Engineer: The target is a DUF424 domain-containing protein from Candidatus Woesearchaeota, possibly just one domain of it: MKMIVKTHKTHDGRRVIAVCDSEILGKKFEDKGMQLDLSCSFYKGDEKTDEELLEELKRPGSVNIVGEKSIKFFVERGLIDKNSVIRIKNVPHAQCVLMG

The starting nanobody, numbered sequentially: EVQLVESGGGLVEAGGSLRLSCVASGLIFSDYIMAWFRQVPGQEREFVSHINFGGGLIYYADSVKGRFTISRDNAKNAMYLQMNELKPDDTAVYYCAAVRSIRPLAIRSSEYDFWGQGTQVTVSS

Modelled complex:
Amino acid sequence: MKMIVKTHKTHDGRRVIAVCDSEILGKKFEDKGMQLDLSCSFYKGDEKTDEELLEELKRPGSVNIVGEKSIKFFVERGLIDKNSVIRIKNVPHAQCVLMG
Amino acid sequence: EVQLVESGGGLVEAGGSLRLSCVASGLIFSDYIMAWFRQVPGQEREFVSHINFGGGLIYYADSVKGRFTISRDNAKNAMYLQMNELKPDDTAVYYCAAVRSIRPLAIRSSEYDFWGQGTQVTVSS
Repeated sequence: MKMIVKTHKTHDGRRVIAVCDSEILGKKFEDKGMQLDLSCSFYKGDEKTDEELLEELKRPGSVNIVGEKSIKFFVERGLIDKNSVIRIKNVPHAQCVLMG
Repeated sequence: EVQLVESGGGLVEAGGSLRLSCVASGLIFSDYIMAWFRQVPGQEREFVSHINFGGGLIYYADSVKGRFTISRDNAKNAMYLQMNELKPDDTAVYYCAAVRSIRPLAIRSSEYDFWGQGTQVTVSS
């Protein structure tokens, strides 16, 4: 199980990082009027090791996180609060802001 | 200055389709939750749909599920609403709205910071 990471740069230089578990990339989930669509280009990135992802996280930006492994990675390191995680068809999703 | 500009409204017969567009400027579009609301004169703005800044999380009001499809193109700073199987009850002014939030869901109009001027959709029977 691997994390797929895509760093998007906005035209003002800010960073938005997508982090998604490899096994759910390309899938869609629906529950109670919510749709989680992981087939969009936002999540299409490259496989990264834990160390490579940590390097990306050293700079300021926003992070969009989907999947059990990816969420666990961020929770274990205190980057997101376990209680801020929502679930769509039992697939966890959270966001956070990195201050640098 | 932030601007949200809707287009694509018009008159259509019941059962028909329309595609609305919202083009944003003055903000970092990929950082924002984008939403469509609609309003009939004399009523509060009604939530229609929202799409998270990554485009992966979408929520629809019950009244439009299965008929409307929201999407976004972050490279074009644009959000779209494809409206199929339109009904007279869909007649309203449709508003584009934006907010930057650390929570992935925003369904109340009070949560949104920026608004467009609206585009009229009229569905005749």

Analyst: Every structure and binding change here is a computed prediction, not a measurement.

Engineer: The first round combines L27Q in CDR1 with G55I and G56D in CDR2. Would dropping it mean missing a better binder?

Analyst: No, predicted binding declines. Neither this variant nor the starting design settles reliably on the target, so contacts offer no explanation.

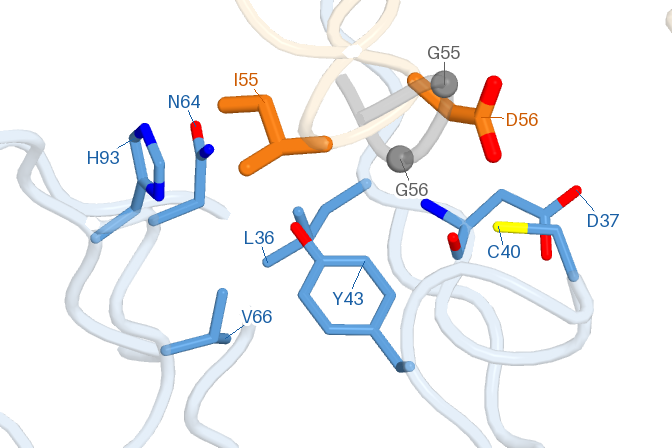
G56D and G55I with target Asp37, Tyr43 and Asn64, showing old side chains in gray, new ones in orange and target residues in blue. Dashes in these pictures mark polar contacts in a single prediction; only those that persist from model to model count as bonds in the text.

Engineer: With L57I and Y59F in CDR2 and I102L in CDR3, is the complex more or less stable?

Analyst: Less stable, by prediction. These substitutions reshape hydrophobic side chains and remove a hydroxyl, but the binding position stays uncertain.

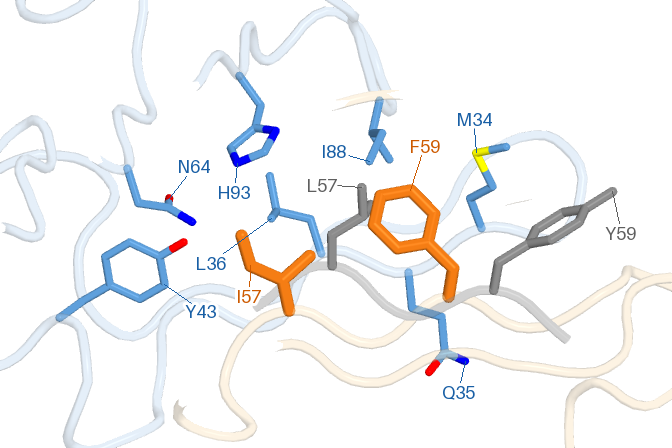
L57I and Y59F with target Met34, Ile88 and His93.

Engineer: How would you describe the impact of N52Q in CDR2?

Analyst: Negative, the model suggests. The amide reaches one carbon farther, with no dependable pose to show why that matters.

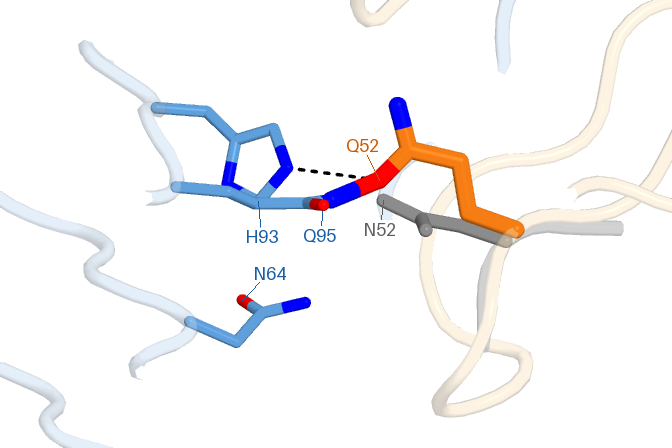
N52Q with target Asn64, His93 and Gln95.

Engineer: Which way does affinity move with I58V in CDR2, plus S101G and L105F in CDR3?

Analyst: Downward in the prediction. The interface is again unresolved, so the cause is unclear. The starting design remains the current lead.

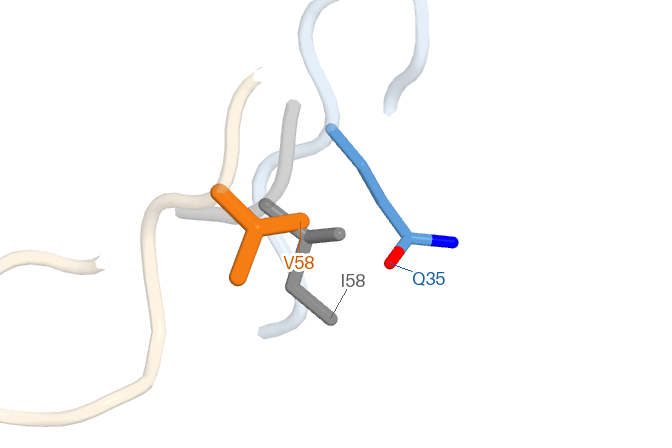
I58V with target Gln35.

Engineer: Would I miss a better binder by dropping D31Q in CDR1 with F53I and I58R in CDR2?

Analyst: Yes, keep them; predicted binding is far better, and this becomes the current lead. A defined pose emerges. Binder Arg58 forms a salt bridge with target Asp37, which isoleucine could not, and a backbone-to-backbone hydrogen bond with target Gln35. Binder Ile53 rests against target Asn64 and Gln95, while binder Gln31 grazes target Arg14, Arg15, Val16 and Ser62. The charge pair may help fix the orientation, but the credit belongs to the set.

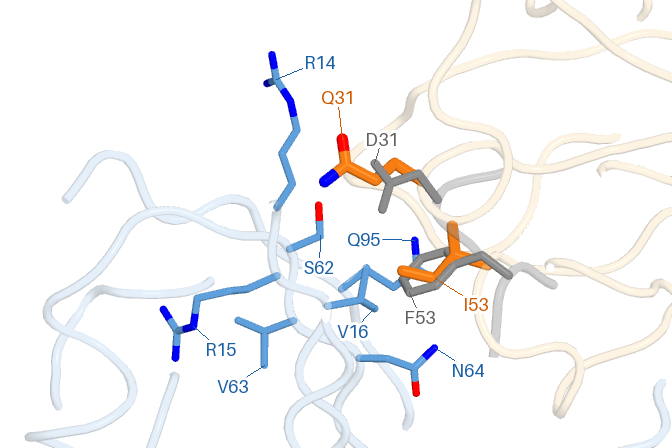
F53I and D31Q with target Arg14, Ser62, Asn64 and Gln95.

Engineer: If I28T goes into CDR1, is the complex more or less stable?

Analyst: More stable, as modelled, so it joins the current lead. The isoleucine lay against target Thr10, Asp12 and Arg14. Threonine keeps the packing with Thr10 and Arg14 and adds hydrogen bonds to Asp12 and Arg14, while binder Gln31 settles against Arg14. A branched side chain with a hydroxyl probably suits this charged patch better than pure hydrocarbon.

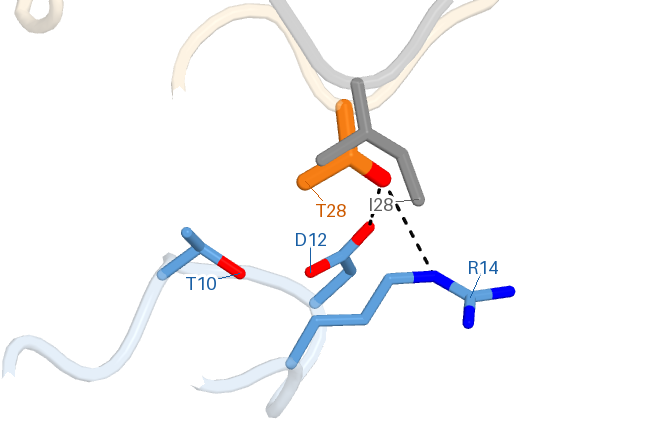
I28T with target Thr10, Asp12 and Arg14.

Engineer: What is the impact of I102S and I107T, both in CDR3?

Analyst: Strongly positive in the prediction, and both enter the current lead. Binder Ile102 only brushed target Gln95 and Val97, whereas serine hydrogen-bonds to the Val97 backbone. Position 107 makes no lasting target contact with either side chain. Elsewhere, binder Gln31 and Ile53 engage target Ser62, though binder Thr28 lets go of target Arg14. Serine's new bond is a plausible contributor, but its effect can't be separated from Thr107's.

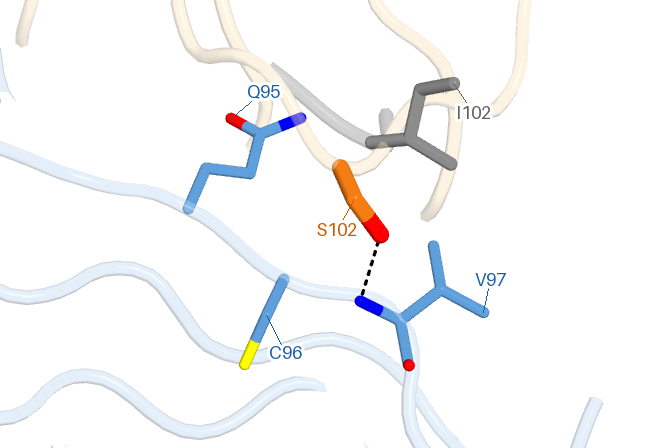
I102S with target Gln95, Cys96 and Val97.

Engineer: Where does affinity go with T28I and Q31D in CDR1, plus S102F in CDR3?

Analyst: Sharply downward, by prediction. Binder position 28 loses its hydrogen bond to target Asp12. Binder Asp31 gains a salt bridge with target Arg14, but gives up glutamine's bond to Ser62 and its packing with Val16 and Gly61. Binder Phe102 leans on target Val97 without bonding to its backbone. The new charge pair and packing apparently cannot repay the lost hydrogen bonds.

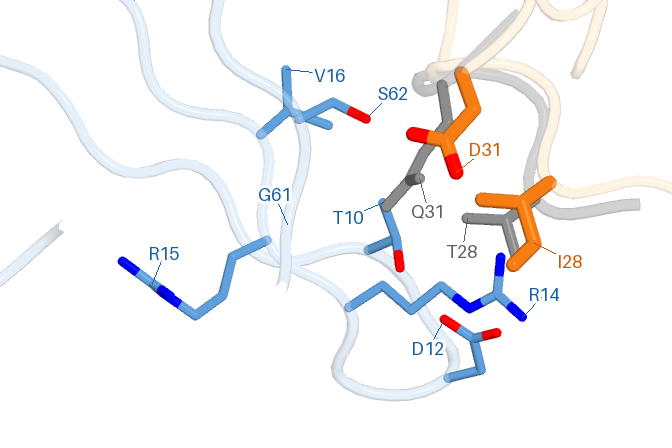
Q31D and T28I with target Asp12, Arg14 and Ser62.

Engineer: I'm tempted to drop G54F in CDR2 with R100Q in CDR3. Would I miss a better binder?

Analyst: No, predicted binding falls steeply. Binder Phe54 does settle against target Phe42, which glycine only skimmed. But binder Arg100 hydrogen-bonded to target Ser62 and the backbones of target Gly61 and Gly100, and glutamine retains only the packing with Val97. Those bonds may be worth arginine's proximity to the like-charged target Arg14, though the phenylalanine could also be costly.

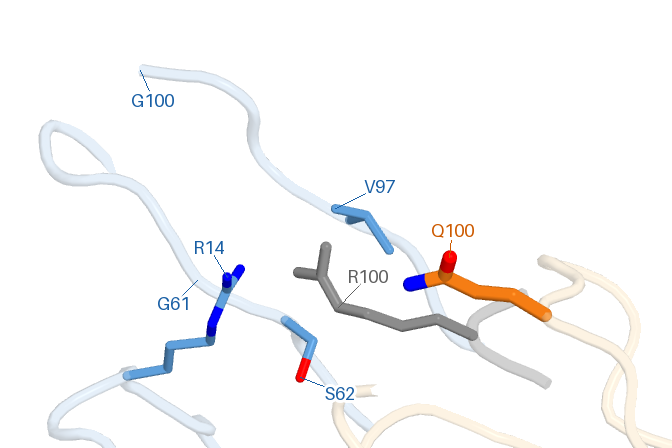
R100Q with target Arg14, Gly61, Ser62, Val97 and Gly100.

Engineer: Do I53D, G54Y and R58V, all in CDR2, make the complex more or less stable?

Analyst: Much less stable, the model says. Binder Asp53 hydrogen-bonds to target Asn64 but sheds isoleucine's packing with Ser62, Asn64 and Gln95. Binder Val58 keeps the backbone bond to target Gln35, yet loses arginine's side-chain bond there and the Asp37 salt bridge. Binder Tyr54 adds contacts with target Phe42, Tyr43 and Asn64, including a hydrogen bond to Tyr43, which seemingly fail to compensate.

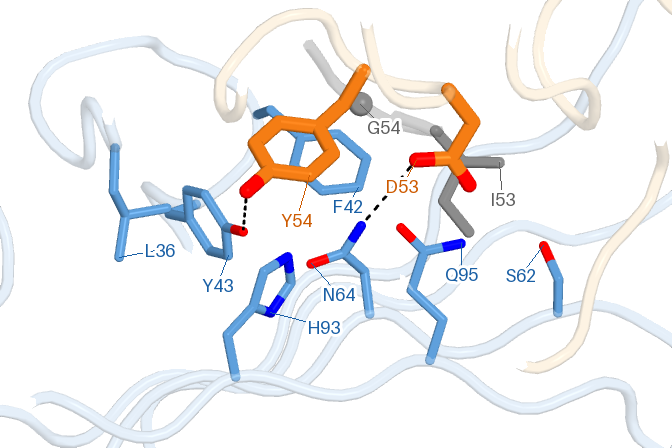
I53D and G54Y with target Phe42, Tyr43, Ser62, Asn64 and Gln95.

Engineer: How do G56F and R58Y in CDR2 affect binding?

Analyst: Very negatively, as computed, and the pose becomes unreliable. In the current lead, binder Gly56 and Arg58 pair backbone to backbone with target Asp37 and Gln35, like neighboring strands. Phenylalanine may not tolerate glycine's backbone geometry, and tyrosine cannot form the salt bridge. Either could unsettle the pairing.

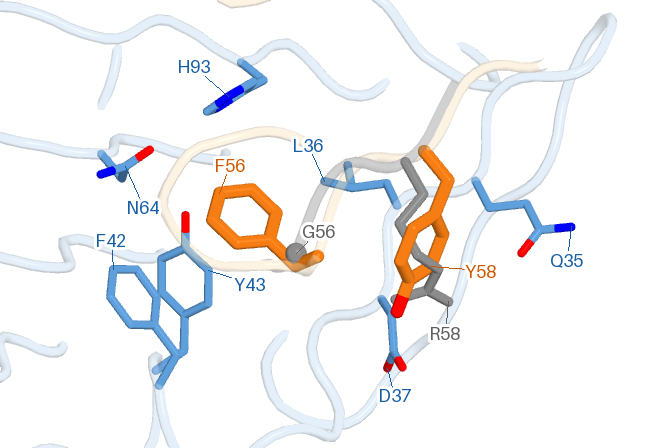
G56F and R58Y with target Gln35, Leu36 and Asp37.

Engineer: Which direction does affinity move with P104Q in CDR3?

Analyst: Steeply downward in the model. Proline sits against target Ile86 and His93. Glutamine keeps both, reaches Ala94 and Gln95, and hydrogen-bonds to His93 and the Ala94 backbone. However, the backbones of binder Ile53 and Ser101 lose their bonds to target Asn64 and Gln95, respectively. I infer that proline's rigid ring holds the loop in a shape that supports other contacts.

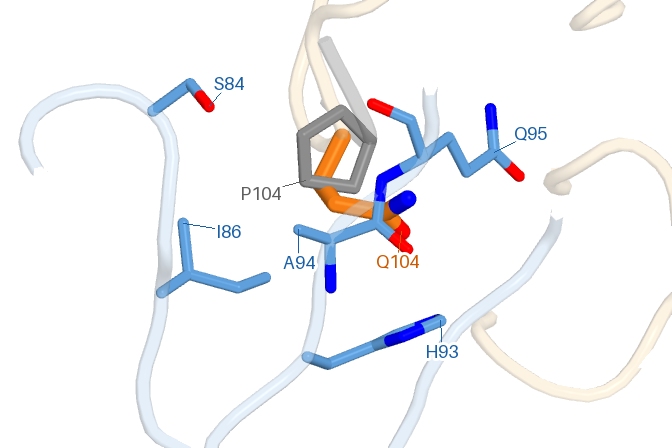
P104Q with target Ile86, His93, Ala94 and Gln95.

Engineer: Would dropping Y59W in CDR2, with S101N and L105I in CDR3, cost me a better binder?

Analyst: No, this is predicted to bind far worse. Binder Trp59 keeps tyrosine's contact with target Met34 but loses Gly33. Binder Ile105 adds Met34 to leucine's contact with target Ile86. Binder Asn101 loses serine's backbone bond to target Gln95, and neighboring Ser102 loses its bond to target Val97. That suggests CDR3 has loosened from the strand, though no substitution is isolated.

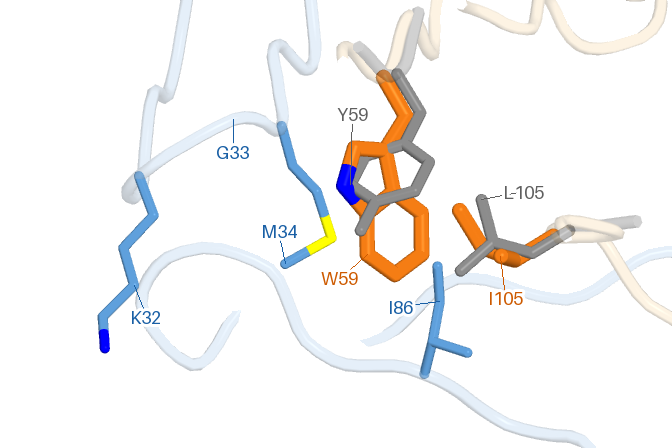
Y59W and L105I with target Gly33, Met34 and Ile86.

Engineer: With R58S in CDR2, and R100K and P104A in CDR3, is the complex more or less stable?

Analyst: Far less stable, by prediction. Binder Ser58 holds only the backbone bond to target Gln35, with no Asp37 salt bridge. Binder Ala104 keeps target Ile86 but loses His93. Binder Lys100 still puts a positive charge near target Arg14, without arginine's hydrogen bonds or Val97 packing. Charge alone seems a poor replacement for the guanidinium group, although all these losses may contribute.

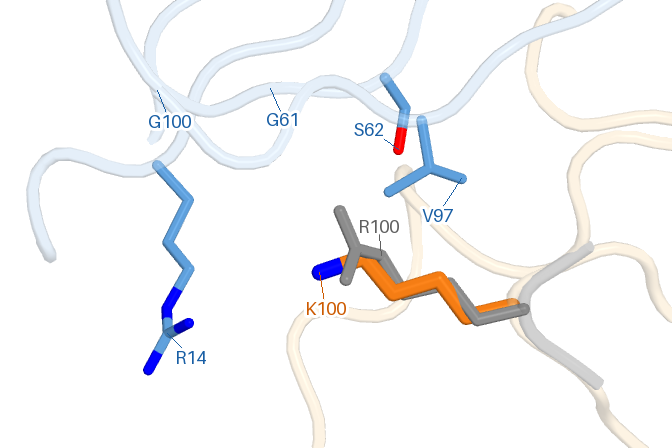
R100K with target Arg14, Gly61, Ser62, Val97 and Gly100.

Engineer: What impact does S30W in CDR1 have?

Analyst: A negative one, the model predicts. Serine only grazed target Thr10 and Val16, while tryptophan presses against both, plus His8 and Phe42. Meanwhile, binder Gln31 and Ser102 lose their hydrogen bonds to target Ser62 and Val97, respectively. The bulky ring may nudge the binder out of position.

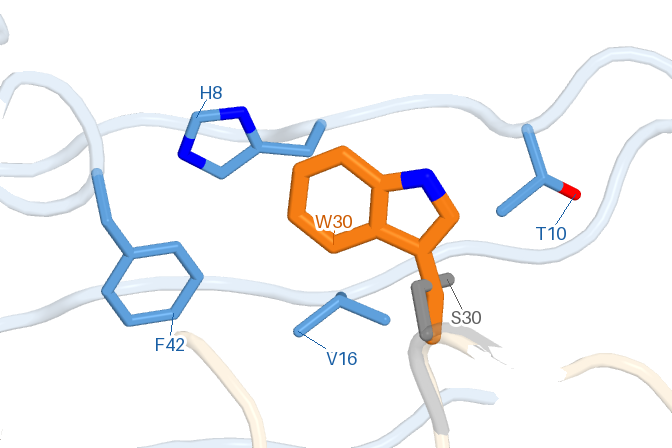
S30W with target His8, Thr10, Val16 and Phe42.

Engineer: Which way does affinity move with R100H and P104T in CDR3?

Analyst: Downward, as computed. Binder His100 avoids the charge conflict with target Arg14 and still touches Val97, but loses arginine's hydrogen bonds. Binder Thr104 keeps target Ile86 and His93, adds Ala94 and bonds to the Gln95 backbone. These gains may not offset losing the arginine network and proline's rigidity.

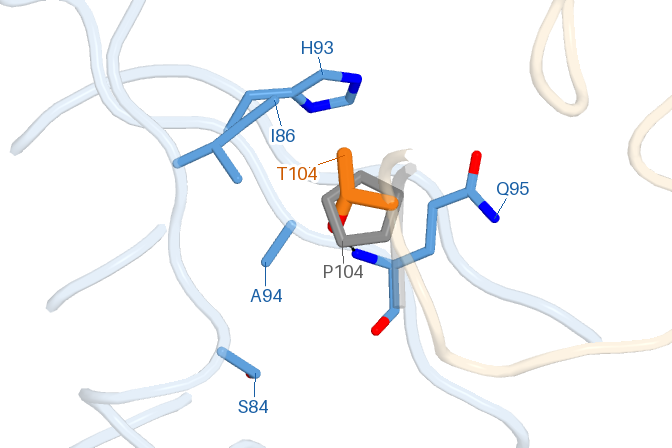
P104T with target Ile86, His93, Ala94 and Gln95.

Engineer: Which design comes out best overall?

Analyst: The one from round seven, carrying I28T, D31Q, F53I, I58R, I102S and I107T. It has a confidently modelled interface and is predicted to bind far better than the start: EVQLVESGGGLVEAGGSLRLSCVASGLTFSQYIMAWFRQVPGQEREFVSHINIGGGLRYYADSVKGRFTISRDNAKNAMYLQMNELKPDDTAVYYCAAVRSSRPLATRSSEYDFWGQGTQVTVSS

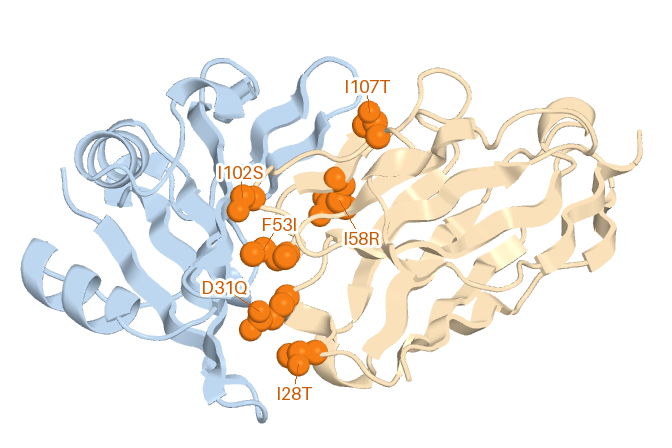
The final complex, with the target pale blue, the binder pale orange and side chains that differ from the start as orange spheres.

Engineer: So what does this target want from a binder?

Analyst: The predictions favor backbone pairing supported by well-placed polar side chains. In CDR2, that means Gly56 and Arg58 along target Gln35 and Asp37, with arginine supplying the salt bridge, and hydrophobic Ile53 against target Ser62, Asn64 and Gln95. Binder Tyr59 and framework Tyr60 extend the contact to target Gly33.

In CDR1, they favor neutral hydrogen bonders: Thr28 for target Asp12 and Gln31 for target Ser62. In CDR3, they favor Arg100 bonding to target Gly61, Ser62 and Gly100, small serines at 101 and 102 along target Gln95 and Val97, and Pro104 and Leu105 against target Ile86. Only the preferences at 28 and 104 among these rest on single substitutions; the others are inferred from combinations and contacts.

The predictions argue against replacing either arginine or the proline, and against bulky aromatics at binder position 30 or, less certainly, 54, 56 and 102. Extra contacts tend not to pay when they come at the expense of established hydrogen bonds.